An arginine lies among methionines and other nonpolar residues on a largely helical face of our target, a bacterial DinB-like domain-containing protein.

Target sequence: MNNQMILTLITNGKDGLVGTFNAVPDDKLNWKPLDNGRTALDLFSEAAQTTKMVAEMSQSRGETKPSRELFGQMKTEREAWTKQIALDAMQTNFAALSAAIESLSEEELSQTVTLAMGGGMTLPLAGWIMMSYRTYVSRFAQINYIQTLYGDFDSH

Starting minibinder: NEIEEFMELLIQLIIEAAFEFAKEFRELFGKDDDDDDEKKQERIKIKMEMYAEEKRIMMRDMKSLMQ

Modelled complex:
Amino acid sequence: MNNQMILTLITNGKDGLVGTFNAVPDDKLNWKPLDNGRTALDLFSEAAQTTKMVAEMSQSRGETKPSRELFGQMKTEREAWTKQIALDAMQTNFAALSAAIESLSEEELSQTVTLAMGGGMTLPLAGWIMMSYRTYVSRFAQINYIQTLYGDFDSH
Amino acid sequence: NEIEEFMELLIQLIIEAAFEFAKEFRELFGKDDDDDDEKKQERIKIKMEMYAEEKRIMMRDMKSLMQ
């Protein structure tokens, strides 16, 4: 697996997510489509946090692994985040992820990492890194759909 | 080659997203809660549209890599 191809796709996903998030007006950041729905700010903030989680896993070559406690801490933390805090976190965390990806060899990217979440899942490190790409696309799609629900039908 | 390996990974991500959507769908329909059917149907519609857009983007990116 080529680390530059991974970095290109992840960067495009992150840029798309940041772009659509910045299209959300400030008074819609905390708007909910349903009583128990997620907000654009919560979705983006989560993506910024998972970027940090994957960066740390990548830096440690898979030795630093997320725990169930970490996910609870992440949720509590982002409940206090503002738009600017979330944007700053994404910028910092993505820079760390990018540097980590650039430092990884093909051999290191191919090493398997097992996480306890999901009942124990084993992927190459490259597979866990590409879960960041999926996260960016998923949160882009969710935020973009929220925009249509409050009346913004433009493609972002 | 490198492009084909990357395509296989992207296809796997699309398949995993489909499985996650199906799991969420079964959980929503299998729960005994106080929400009425209209709220459940609206949540399903929203999740279906979000999944469809996620899939569309990953398929678009996959096609772009083939060029």

The starting binder has no reliably predicted placement on the target, and it is our first baseline, the best design so far. Every structure and binding verdict here comes from computation, not from measurement.

## Mutant 1: position 49

We change glutamate 49 to glutamine in the binder's second helix, where no contacts can be assigned. In terms of binding the target, this presumably makes the binder inferior to the baseline. The mutant also lacks a dependable pose, so contacts offer no explanation.

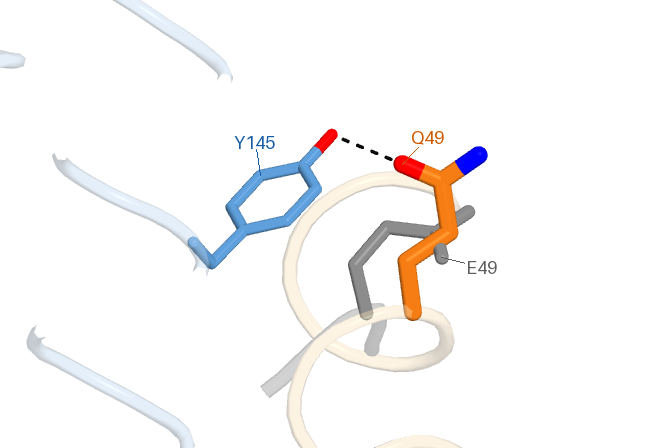
Glutamate 49 to glutamine near target Tyr145, with the old side chain gray, the new one orange and target residues blue. Dashes in these pictures mark polar contacts in a single prediction; the text follows the consensus of the predictions, so the two can differ.

## Mutant 2: positions 2 and 61

Glutamate 2 goes to tryptophan and aspartate 61 to phenylalanine, neither having known partners. According to the structural model, the pair decreases binding. Trading these acids for aromatic rings leaves the placement unresolved.

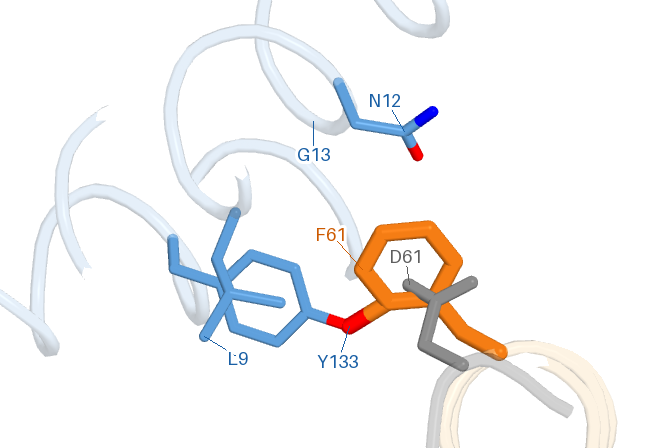
Aspartate 61 to phenylalanine, with target Leu9, Asn12 and Tyr133.

## Mutant 3: positions 10 and 13

In the first helix, still without assigned contacts, we change leucine 10 to alanine and leucine 13 to aspartate. With these edits, predicted affinity falls. Both remove nonpolar surface, but with no trustworthy pose the cause is uncertain.

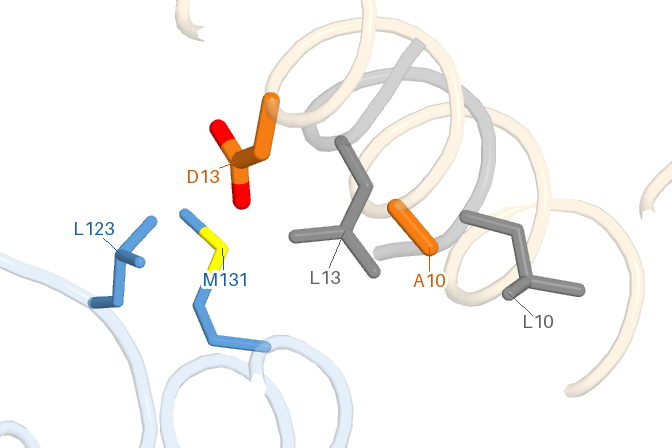
Leucine 10 to alanine and leucine 13 to aspartate near target Leu123 and Met131, with the old binder overlaid on the new pose.

## Mutant 4: positions 16 and 58

Glutamate 16 becomes phenylalanine and methionine 58 becomes lysine; neither has established partners. Given these edits, the binder is expected to bind worse. Again no credible complex emerges to explain why.

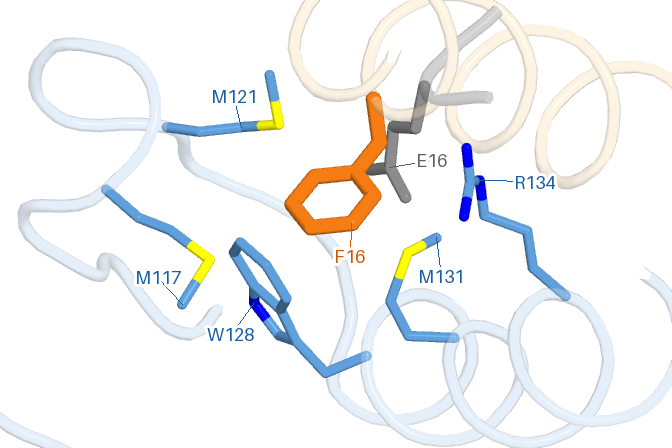
Glutamate 16 to phenylalanine near target Trp128, Met131 and Arg134, with the old binder overlaid on the new pose.

## Mutant 5: positions 12 and 50

We change glutamine 12 to phenylalanine and methionine 50 to glutamine, one in each helix and both without defined contacts. The pair presumably makes the binder far superior to the baseline.

A well-defined complex now appears. Binder Phe12 rests against target Leu123 and Met131. Binder Gln50 lies along target Gln142 and Tyr145 and hydrogen-bonds to the Gln142 backbone. Plausibly the ring buries a greasy patch while the amide fixes orientation, though we cannot divide the credit. Both edits enter the baseline.

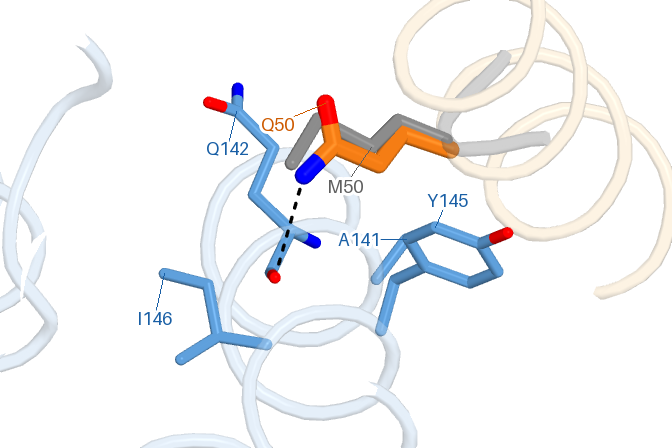
Methionine 50 to glutamine, with target Ala141, Gln142 and Tyr145.

## Mutant 6: position 39

Lysine 39, which only grazes target Leu34, goes to isoleucine. According to the model, binding is essentially unaffected. Isoleucine grazes the same loop residue, probably too lightly to matter, and we keep lysine.

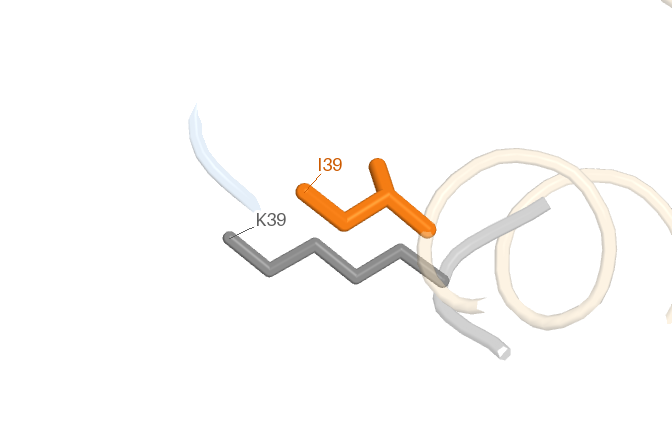
Lysine 39 to isoleucine, with no target residue near enough to draw.

## Mutant 7: positions 5 and 9

We change glutamate 5 to isoleucine and leucine 9 to valine. Both original residues touch target Met1, and the leucine also meets target Ala126 and Gly127. With these edits, computed affinity falls sharply.

The model can no longer place the binder reliably. Valine may be too short to reach those small residues, or losing the glutamate may be the problem.

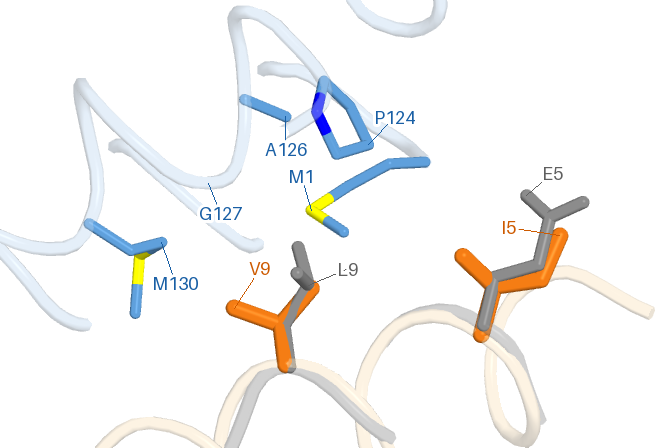
Glutamate 5 to isoleucine and leucine 9 to valine, with target Met1, Ala126 and Gly127.

## Mutant 8: position 6

Phenylalanine 6, which contacts target Met1, Met5, Ile6 and Leu9, goes to leucine. Given this edit, the binder is predicted to bind better.

Binder Leu6 keeps target Met5 and Leu9 and picks up Met130. Nearby, binder Ile3 reaches target Met5, and binder Glu2 hydrogen-bonds to target Asn2. Leucine's shape seems to let the helix settle more comfortably. The edit is carried forward.

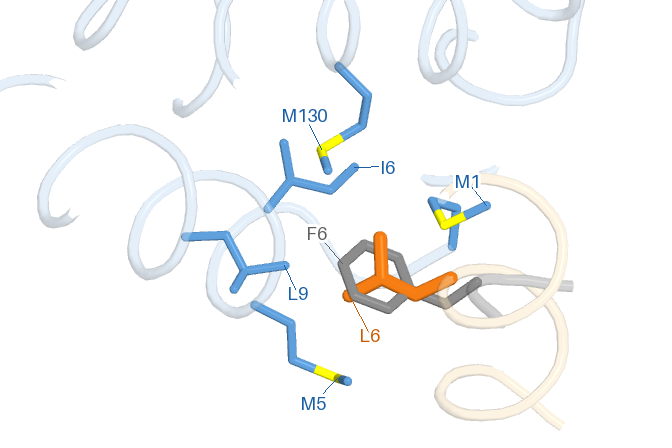
Phenylalanine 6 to leucine, with target Met5, Leu9 and Met130.

## Mutant 9: position 6

Now leucine 6, seated against target Met5, Leu9 and Met130, goes to isoleucine. This presumably makes the binder far inferior to the baseline.

Isoleucine retains target Met130 but otherwise moves to Met1, Ala126 and Gly127. Neighboring binder residues gain partners, and binder Glu2 loses its bond to target Asn2, suggesting a displaced helix. Isoleucine is leucine's size but branches nearer the backbone, so shape probably matters here beyond hydrophobicity.

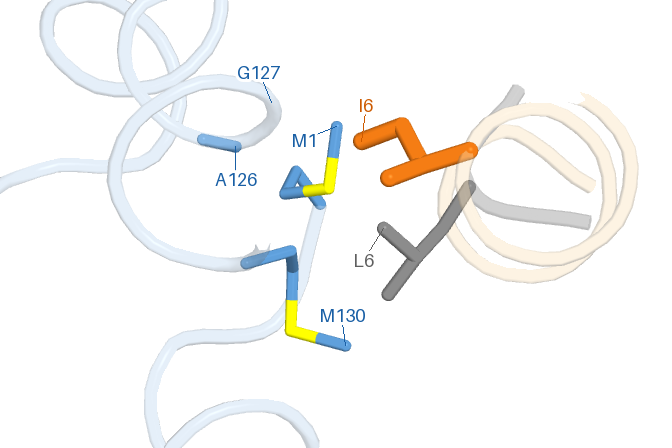
Leucine 6 to isoleucine near target Met1, Ala126, Gly127 and Met130, with the old binder overlaid on the new pose.

## Mutant 10: positions 2 and 42

We change glutamate 2 to alanine and glutamate 42 to aspartate. The former bonds to target Asn2 but sits near the like-charged target Glu106; the latter leans on target Leu34. According to the model, binding is about unchanged.

Binder Ala2 merely brushes target Asn2 and Met5, and binder Asp42 scarcely reaches Leu34. Relief of repulsion may offset the lost contacts. The baseline stands.

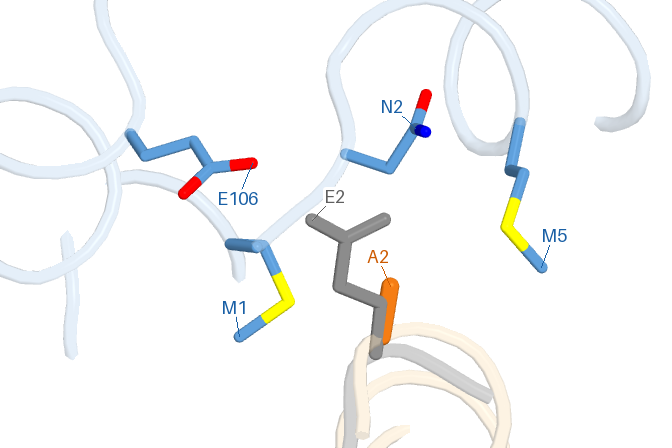
Glutamate 2 to alanine, with target Asn2, Met5 and Glu106.

## Mutant 11: positions 2 and 20

Glutamate 2, beside target Asn2 and Glu106, again goes to alanine, while glutamate 20, salt-bridged to target Arg134, goes to aspartate. With this pair, predicted affinity rises.

Binder Asp20 keeps the bridge and Ala2 sheds the repulsion, although binder Glu54 loses touch with target Val137. The shorter acid may hold the arginine with less floppiness. Comparison with mutant 10 hints at Asp20, but neither edit is tested alone. Both join the baseline.

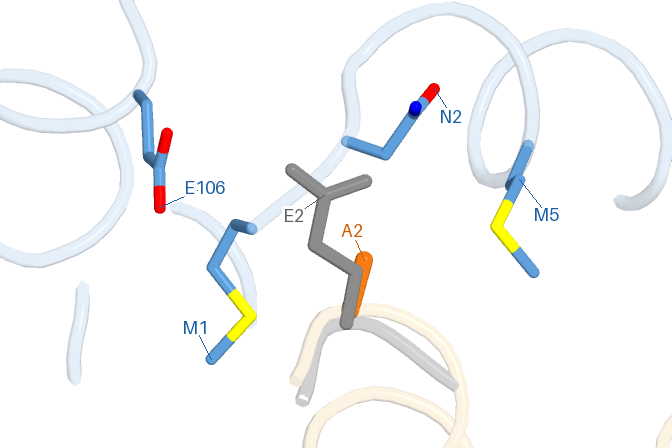
Glutamate 2 to alanine, with target Met1, Asn2 and Glu106.

## Mutant 12: position 39

In this baseline lysine 39 forms a salt bridge with target Asp35, and we change it to isoleucine. Given this edit, the binder is expected to bind about as before.

Isoleucine finds no lasting partner, while binder Glu54 regains target Val137. An exposed salt bridge competes with water and may be worth little. Lysine stays.

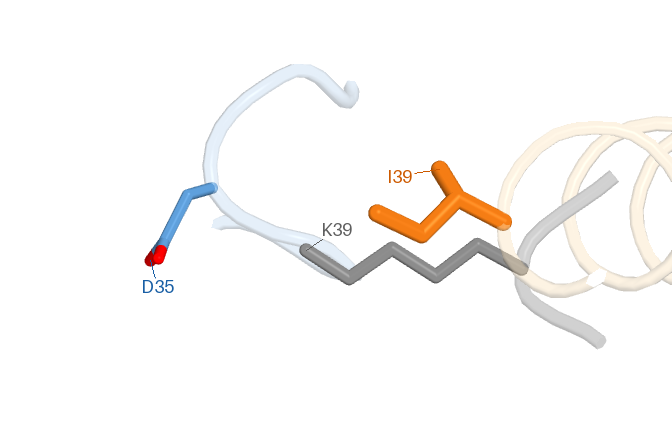
Lysine 39 to isoleucine, with target Asp35.

## Mutant 13: positions 9 and 49

Leucine 9, against target Met1, Ala126 and Gly127, goes to isoleucine, and glutamate 49, against target Tyr145, goes to glutamine. Binding is presumably on par with the baseline.

Both keep their partners, and binder Ile9 adds target Met130. Preserving size apparently suffices, and contact with the tyrosine seems not to need a charge. Neither edit is kept.

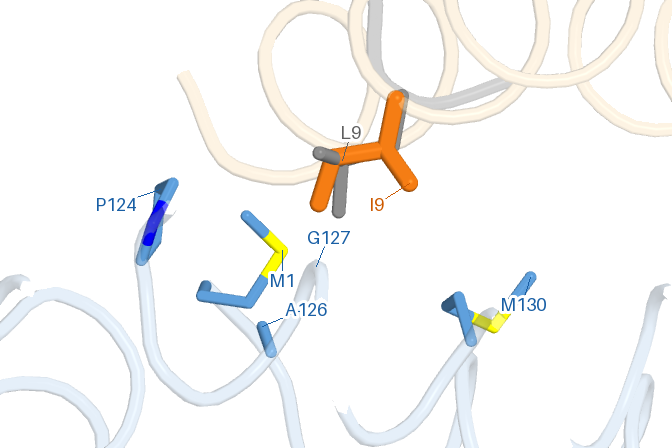
Leucine 9 to isoleucine, with target Met1, Ala126, Gly127 and Met130.

## Mutant 14: position 9

From the same seat on target Met1, Ala126 and Gly127, leucine 9 goes to tyrosine. According to the model, this decreases binding.

Tyrosine touches the same residues as isoleucine does, so the list of partners cannot explain the loss. Its bulky ring or polar hydroxyl may fit this surface poorly.

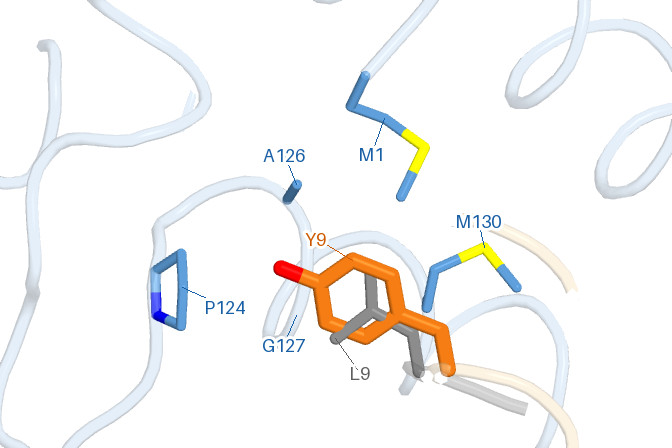
Leucine 9 to tyrosine, with target Met1, Ala126, Gly127 and Met130.

## Mutant 15: positions 9 and 30

We change leucine 9, still on that patch, to isoleucine, and glycine 30, which has no consistent target contact, to aspartate. With these edits, modelled affinity stays roughly where it was.

Binder Ile9 again adds target Met130, and binder Asp30 stays clear of the interface. An extra contact need not bring a gain, and the baseline holds.

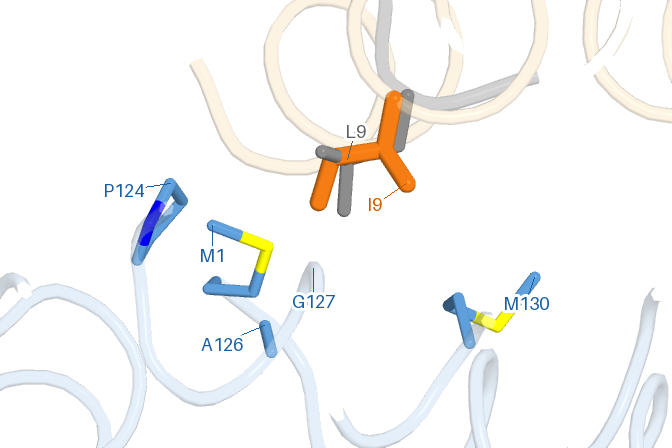
Leucine 9 to isoleucine, with target Pro124, Ala126, Gly127 and Met130.

## Mutant 16: positions 39 and 54

Lysine 39, paired with target Asp35, goes to glutamine. Glutamate 54, which bridges to target Arg134 and touches Ser138, goes to alanine. Given these edits, the binder is predicted to bind far worse.

Both bridges vanish, and binder Ala54 meets only target Val137. The disturbance spreads: binder Gln50 loses its backbone hydrogen bond, and binder Leu13 leaves target Tyr133. Since mutant 12 tolerates losing the lysine, removing Glu54 is the likelier cause, though it is not isolated.

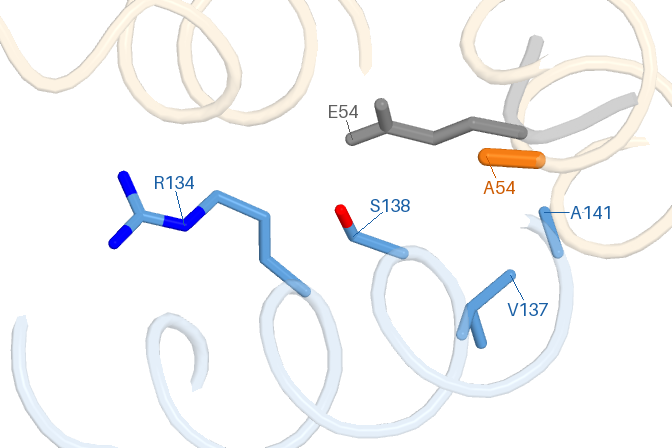
Glutamate 54 to alanine, with target Arg134, Val137 and Ser138.

## What the target wants

The best design is mutant 11, carrying Ala2, Leu6, Phe12, Asp20 and Gln50. Its modelled interface is well defined, and it is predicted to bind far better than the start.

Final binder: NAIEELMELLIFLIIEAAFDFAKEFRELFGKDDDDDDEKKQERIKIKMEQYAEEKRIMMRDMKSLMQ

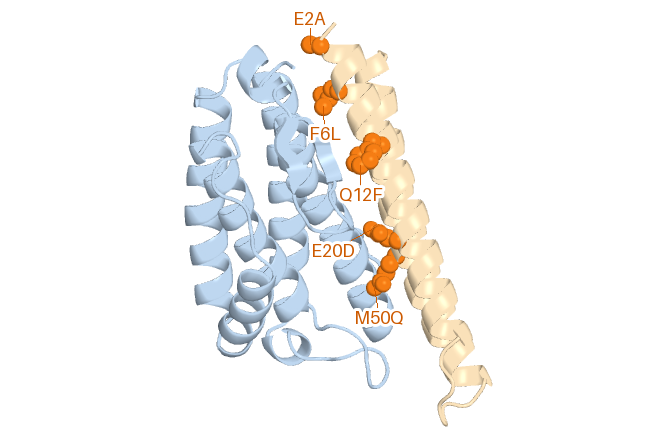
The final complex, with the target pale blue, the binder pale orange and side chains that differ from the start as orange spheres.

The predictions favor a nonpolar stripe along the binder's first helix. Position 6 prefers leucine, facing target Met5, Leu9 and Met130, while position 9 accepts leucine or isoleucine over target Ala126 and Gly127. Binder Phe12 covers target Leu123 and Met131, and binder Leu10 and Leu13 meet target Tyr133.

They also favor acids from both helices, binder Asp20 and Glu54, converging on target Arg134. Further along the site, binder Gln50 offers an amide to the backbone of target Gln142. Binder Ile46 and Ile57 add nonpolar contact, and binder Asp61 hydrogen-bonds to target Tyr133, though none of these is tested alone. Binder positions 2, 30 and 39 appear more forgiving.

The predictions argue against isoleucine or phenylalanine at binder position 6, tyrosine at 9, isoleucine at 5 together with valine at 9, and, by inference, removing the acid at 54.